# Shaping a nanobody for a MoaD/ThiS family protein

How can a binder cover exposed hydrophobic side chains while satisfying the charged groups beside them? This site on a MoaD/ThiS family protein from Nitrospirales poses that problem, mixing phenylalanine, leucine and valine with lysine and arginine across strands and loops. Nothing here has been assayed: structures and binding effects alike are a model's predictions.

Target: MVTVLLFGQSLKDIVGASELQFEITEGTTLKSLIDAHPDPLEGLMTFLAKSEVLVTVNRKVAVIDSPIRDGDTIKLTHQTNPIFDGARWHNP

Starting nanobody: QVQLVETGGGLVQPGGSLRLSCTASGFTVRDYNMTWYRQAPGKQRELVAVIFSEDGEANYTDSVRGRFTISRDNTKNMVYLQMNSLKPEDTAVYYCNVFPSKSWGQGTQVTVSS

The predicted pose of the binder on its target:
């Protein structure tokens, strides 16, 4: 069983929860997990395709094709704070 | 205005340590997913570490896990990267940022030279 944590309101709204658990088999990736559970996970693919979601698996920075194993915690994090979209940085 | 300023880089021998600092203004670091990235010469910028706003936990790339520690000081509005057991492969410009911003500061140079 793996735990999926959804950080950020956008992801929580799509999934309808902040935490989900799934049974997995050997050879599972995050992508195959999502493909196997379109309700509720299908909506996440739009965000993952845009590289707006930070993916970590078992405290390690990861990607959608990363392998996942029994007991892993997967964090999917999305933040859309508009103050940083196109923001300018000042160098003193 | 939003600003992040990286400091603390330098020249260090393999096996050495450095602590990088990131001073933030114009926003509260506790409310954001704060990151460190690095860019070595001729390579793409890569995520090194993140500290998550929601649970306060840190995650790392495989290459630095166990050696680097990201932390934050919410009272000083600062983010840190403690780098231990440094290797020549860690040589890069290091950037503090807020995920998923693509606006970068000057960074701070870390050089690990045998």
């Amino acid at each position: 069983m793996v735990t999926v944590l959804l950080f950020g309101q956008s992801l929580k709204d799509i999934v309808g929860a902040s935490e989900l658990q799934f049974e997995i088999t050997e050879g599972t990736t995050l992508k195959s997990l999502i493909d196997a559970h379109p309700d509720p996970l299908e909506g996440l693919m739009t965000f993952l395709a845009k590289s707006e979601v930070l993916v970590t698996v078992n405290r390690k920075v990861a990607v959608i094709d990363s392998p996942i194993r029994d007991g892993d915690t997967i964090k999917l994090t999305h933040q859309t704070n508009p103050i940083f979209d196109g923001a300018r940085w000042h160098n003193p | 205005q939003v600003q992040l300023v990286e400091t603390g880089g330098g020249l260090v021998q393999p096996g050495g340590s450095l602590r990088l600092s990131c001073t933030a203004s114009g926003f509260t670091v506790r409310d954001y997913n704060m990151t460190w990235y690095r860019q070595a010469p001729g390579k793409q910028r890569e995520l090194v570490a993140v500290i998550f706003s929601e649970d306060g936990e840190a995650n790392y790339t495989d290459s630095v896990r166990g050696r680097f520690t990201i932390s934050r000081d919410n009272t000083k509005n600062m983010v840190y990267l403690q780098m231990n057991s440094l290797k020549p492969e860690d040589t890069a410009v290091y950037y503090c940022n807020v995920f998923p911003s693509k606006s970068w500061g000057q960074g701070t140079q870390v050089t690990v030279s045998s």

Numbering runs sequentially along each chain, without an antibody scheme. Each step alters the running best, initially the starting nanobody, and is compared with it. Changes carry forward only where stated.

## Step 1: N33F and E54S

What happens with an aromatic ring in CDR1 and one less acid in CDR2?

Prediction: The design ranks far lower, with no reliable pose. Originally, binder Asn33 hydrogen-bonds to target Gln79, while binder Glu54 meets the target's Phe7, Gly8 backbone and Lys12. Either replacement could be responsible.

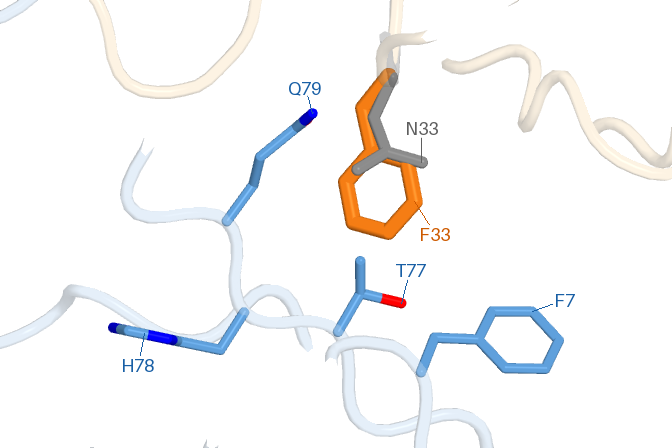
N33F overlaid on the earlier pose, with the old side chain gray, the new orange, and target Phe7, Thr77, His78 and Gln79 blue. Throughout, dashed lines are the polar contacts of just the one model drawn; the text counts only contacts that most of the models share.

## Step 2: Y32L and D55P

How do leucine in CDR1 and proline in CDR2 fare?

Prediction: They rank lower, and the binder's placement is uncertain. Leucine lacks the hydroxyl of Tyr32, which hydrogen-bonds to target Asn81, and proline cannot reproduce Asp55's salt bridge to target Lys75. Both losses may matter.

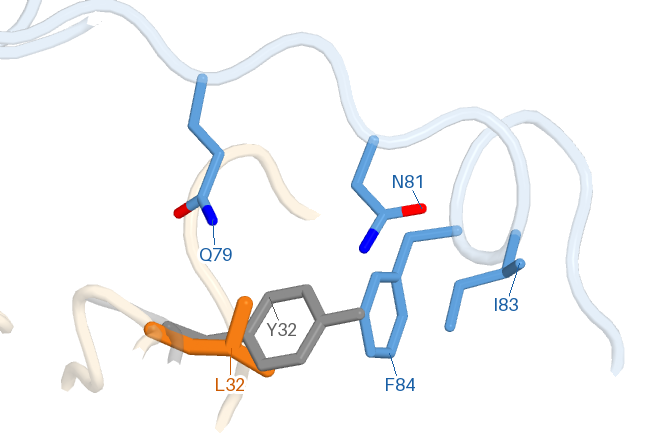
Y32L overlaid on the earlier pose beside target Gln79, Asn81, Ile83 and Phe84.

## Step 3: F99M

Can methionine stand in for CDR3's phenylalanine?

Prediction: The change is predicted to weaken binding greatly. Binder Phe99 lies against target Glu52, Val53 and Leu54. No dependable pose emerges, but a flexible chain may cover this patch less well than a flat ring.

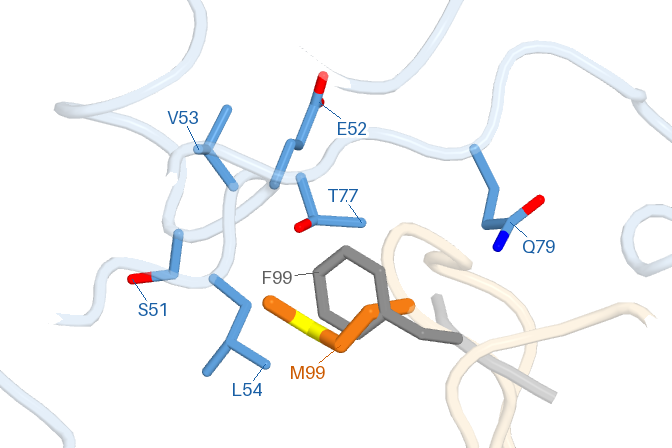
F99M with target residues including Glu52, Val53 and Leu54.

## Step 4: V98S

What if the neighboring CDR3 valine becomes serine?

Prediction: The variant ranks far lower and cannot be placed confidently. Binder Val98 touches target Phe84, a ring that a small polar side chain probably suits poorly.

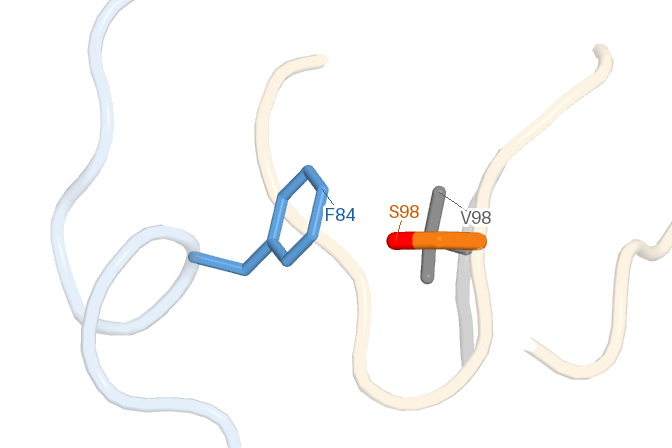
V98S overlaid on the earlier pose beside target Phe84.

## Step 5: N33D and E57D

What do new aspartates in CDR1 and CDR2 do?

Prediction: They are predicted to destabilize the complex sharply, leaving its geometry unclear. N33D removes a side-chain hydrogen-bond donor near target Gln79, and E57D shortens the acid that pairs with target Arg59. Their effects cannot be separated.

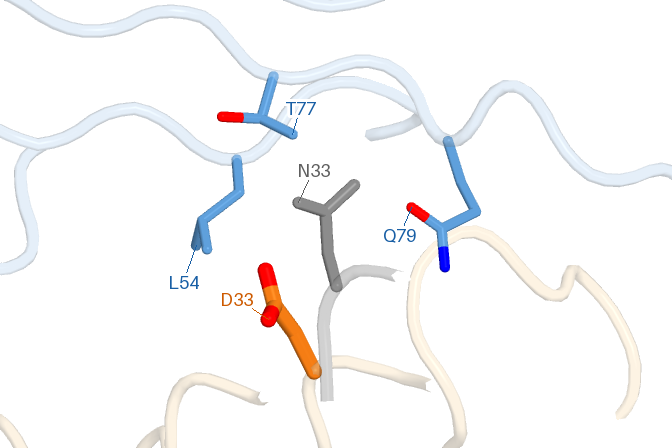
N33D with target Leu54, Thr77 and Gln79.

## Step 6: E54D

Does the length of this CDR2 acid matter?

Prediction: Aspartate ranks lower, without a trustworthy pose. It keeps the charge but, being a carbon shorter, may not reach both the target's Gly8 backbone and its Lys12 as glutamate does.

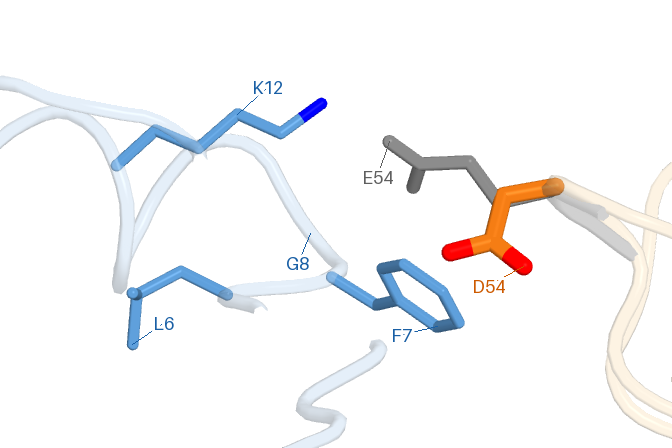
E54D overlaid on the earlier pose beside target Leu6, Phe7, Gly8 and Lys12.

## Step 7: E54K

What about reversing that charge?

Prediction: The ranking is about unchanged. Binder Lys54 finds no lasting partner, and the pose shifts so that binder Asn59 hydrogen-bonds to the backbone of target Arg59 and Val61. These gains may offset the lost salt bridge to target Lys12.

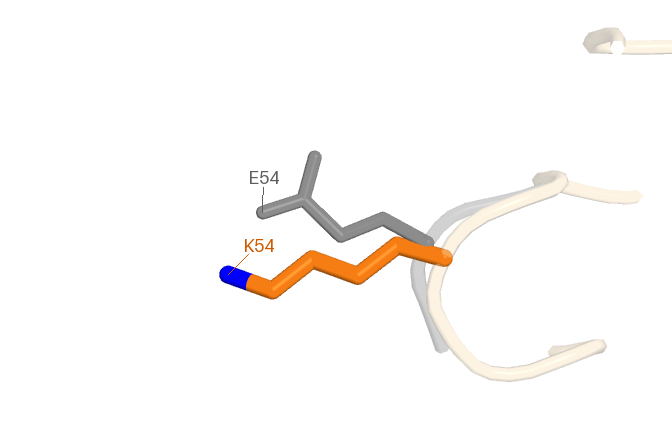
E54K with the old binder overlaid on the new pose and no target residue near enough to draw.

## Step 8: N33L and S103Q

How does leucine in CDR1 combine with glutamine in CDR3?

Prediction: The pair ranks about level. Binder Leu33 keeps the backbone hydrogen bond to target Gln79 and meets target Leu54 and Thr77, while binder Gln103 reaches target Ile83 and Trp89. The pose shifts, however, and binder Val2 and Phe27 leave target Phe84, perhaps cancelling the gains.

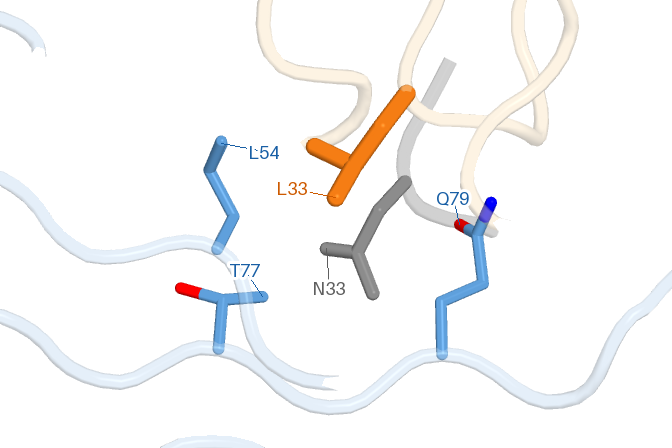
N33L with target Leu54, Thr77 and Gln79.

## Step 9: A58G

What does removing a methyl group from CDR2 do?

Prediction: A58G ranks higher and joins the running best. Both residues only graze target Arg59. Elsewhere, binder Pro100 gains contact with target Asn81, and binder Tyr32 leaves target Gln79. These contacts offer no clear explanation, though glycine's backbone freedom might help the loop settle.

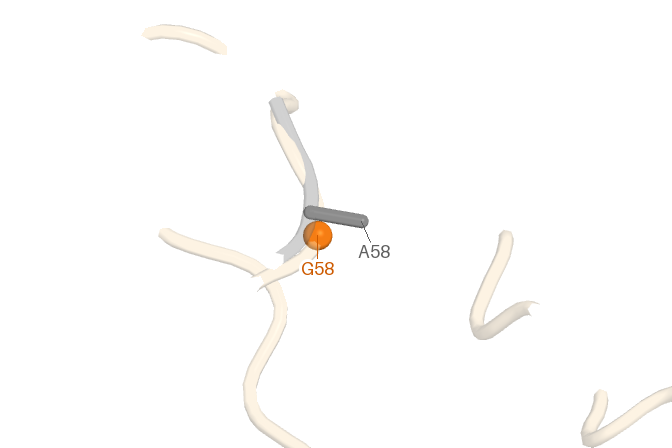
A58G, with no target residue near enough to draw.

## Step 10: F99L

Can leucine do the job of the CDR3 ring?

Prediction: It is predicted to weaken binding severely, and no reliable pose results. As with methionine, hydrophobicity alone seems insufficient against target Glu52, Val53 and Leu54, suggesting that the ring's shape matters.

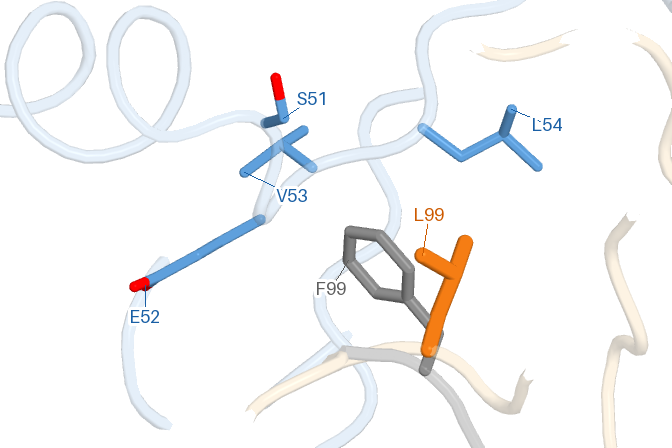
F99L with target Ser51, Glu52, Val53 and Leu54.

## Step 11: E57D and G58T

What if CDR2 takes a shorter acid and a branched neighbor?

Prediction: The design ranks far lower. Binder Glu57 now pairs with target Lys75, and Asp57 keeps that bridge while adding one to target Arg59. Binder Thr58 makes little contact. Elsewhere, some packing on target Thr56 and Val61 is lost, and binder Arg65 nears the like-charged target Lys60. Those costs may outweigh the extra bridge.

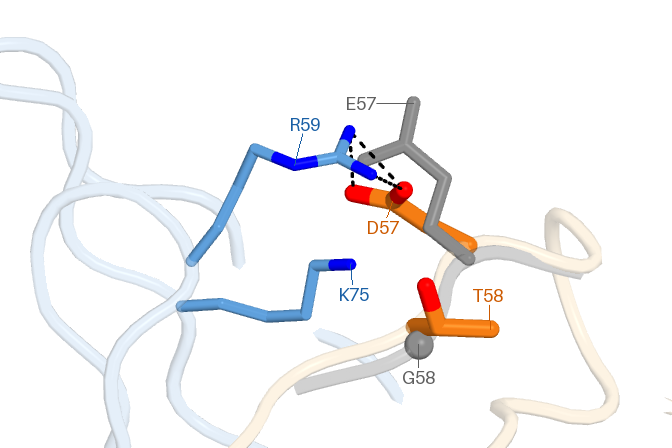
E57D and G58T with target Arg59 and Lys75.

## Step 12: E54D and S101Y

How does aspartate in CDR2 fare alongside tyrosine in CDR3?

Prediction: The pair is predicted to destabilize the complex strongly, with no settled pose. Binder Ser101 hydrogen-bonds to target Asn81 and touches target Phe84, where tyrosine may be too bulky. E54D already ranks lower alone, so both could contribute.

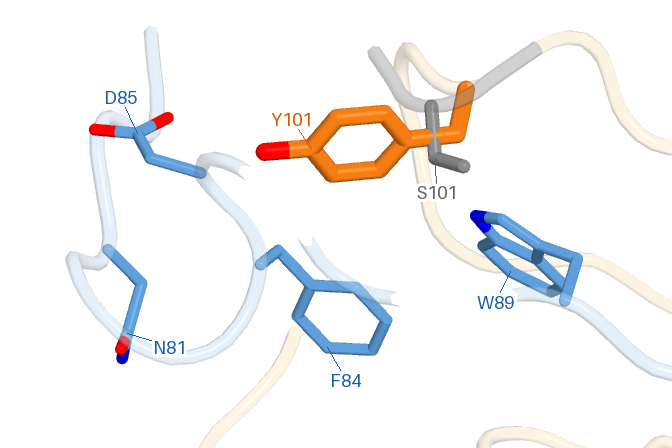
S101Y with target Asn81, Phe84, Asp85 and Trp89.

## Step 13: V98L

What follows from enlarging the CDR3 valine?

Prediction: Leucine ranks far lower. It meets target Ile83 instead of Phe84, and the pose shifts, separating binder Phe52 from target Phe7 and breaking binder Glu54's hydrogen bond to target Gly8. Together with V98S, this suggests a pocket sized for valine.

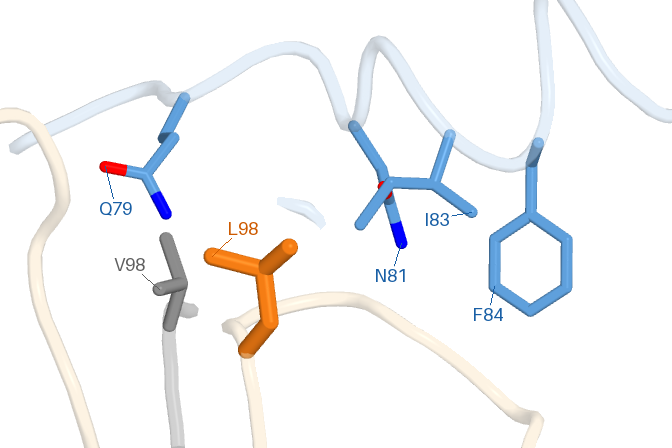
V98L with target Gln79, Asn81, Ile83 and Phe84.

## Step 14: Y32S

What if CDR1 trades its tyrosine for serine?

Prediction: Expected binding stays about the same. Tyrosine's packing against target Ile83 disappears, but binder Val2 gains backbone hydrogen bonds with target Arg88 and His90, possibly compensating.

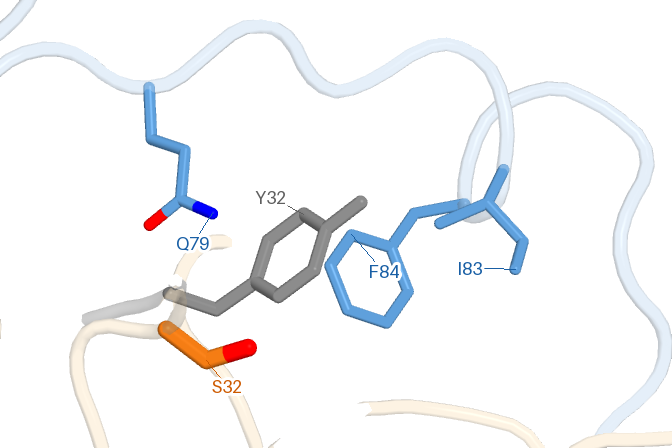
Y32S with target Gln79, Ile83 and Phe84.

## Step 15: F52I and P100G

How do smaller residues in CDR2 and CDR3 fare?

Prediction: They are predicted to strengthen binding, and both join A58G in the running best. Binder Ile52 keeps target Phe7 and Lys75 but gives up Leu54, Thr56 and Thr77. Binder Gly100 loses proline's contacts with target Glu52 and Gln79 through Asn81, while binder Tyr32 regains target Gln79. Mostly reduced contact does not explain the gain; either change might relieve strain.

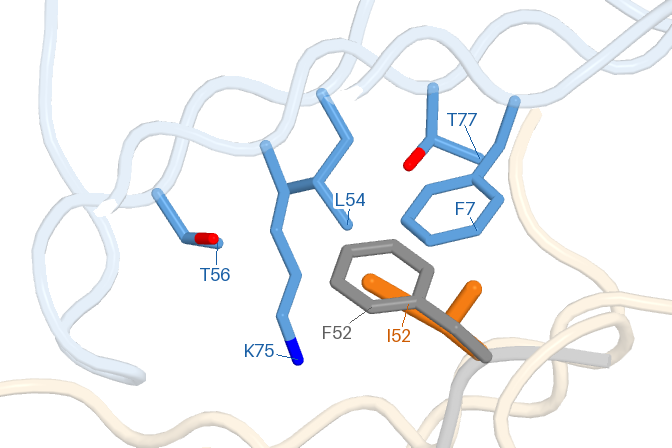
F52I with target Phe7, Leu54, Thr56, Lys75 and Thr77.

## Step 16: D31E and E54G

What happens with a longer acid in CDR1 and glycine in CDR2?

Prediction: The variant ranks far lower. Either acid at binder position 31 merely brushes target Gln79. Glycine loses Glu54's hydrogen bond to target Gly8, its bridge to Lys12 and most contact with Phe7. That is the likelier cause, although it is not isolated.

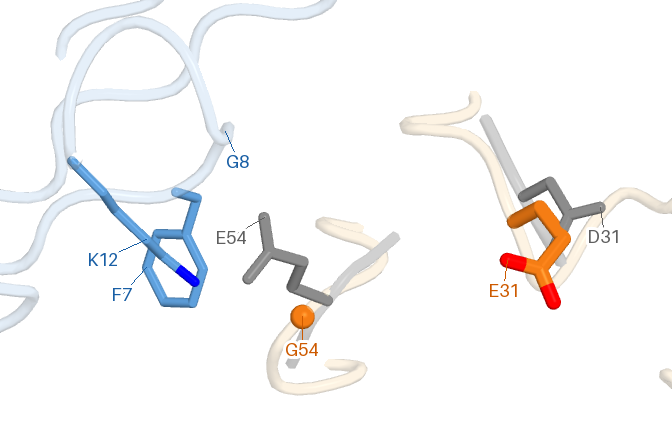
E54G and D31E, with target Phe7, Gly8 and Lys12.

## Step 17: I52W and N59Q

What comes of enlarging these CDR2 side chains?

Prediction: The changes are predicted to weaken binding greatly, and the pose is uncertain. Tryptophan may crowd target Phe7 and Lys75, where isoleucine sits, while glutamine may misplace the amide that hydrogen-bonds to target Thr56.

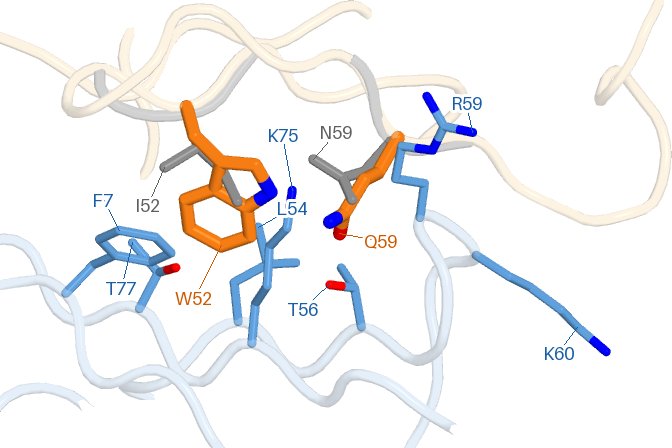
N59Q and I52W overlaid on the earlier pose, with target residues including Phe7, Thr56, Arg59 and Lys75.

## Step 18: Y32W and D55E

How do a larger CDR1 ring and a longer CDR2 acid fare?

Prediction: They rank far lower. Binder Trp32 adds target Asn81 and Phe84 to tyrosine's contacts, and binder Glu55 keeps both the packing on target Phe7 and the bridge to Lys75. The richer contacts leave the drop unexplained.

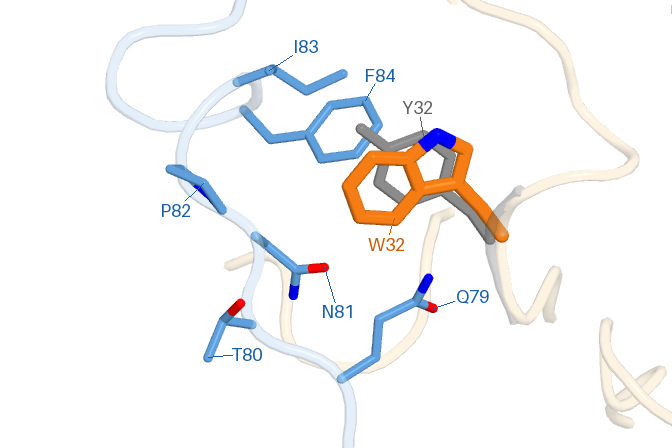
Y32W with target Gln79 through Phe84.

## Which design comes out on top?

The design from step 15, carrying A58G, F52I and P100G, ranks far higher than the start and has a confidently predicted interface.

Final nanobody: QVQLVETGGGLVQPGGSLRLSCTASGFTVRDYNMTWYRQAPGKQRELVAVIISEDGEGNYTDSVRGRFTISRDNTKNMVYLQMNSLKPEDTAVYYCNVFGSKSWGQGTQVTVSS

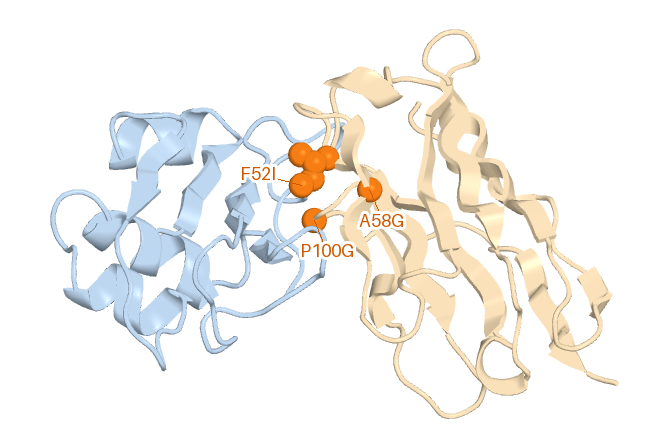
The final complex, with the target pale blue, the binder pale orange and side chains that differ from the start as orange spheres.

## What does this target want from a binder?

In CDR3, the predictions favor Phe99 against target Glu52, Val53 and Leu54, and valine at binder position 98, although it makes no steady contact in the final complex. Both positions fare badly with every replacement tried.

In CDR2, they favor Ile52 and Asp55 against target Phe7 and Lys75, with Glu57 also pairing with that lysine and Asn59 hydrogen-bonding to target Thr56. Binder Glu54 suits target Gly8 and Lys12, though lysine is tolerated with a shifted pose.

In CDR1, Asn33 hydrogen-bonds to target Gln79, while the Tyr32 ring appears dispensable. The binder's framework contributes too, through Tyr60's backbone bonds with target Arg59 and Val61 and Asp62's bridge to target Lys60, though neither is varied.

Overall, the predictions favor smaller residues at selected binder positions: Gly58, and Ile52 with Gly100 as a pair. They argue against shortening Glu54 and, less certainly because the changes come in pairs, against tryptophan at 32 or 52 and tyrosine at 101. Added contacts alone are no guide to stronger predicted binding.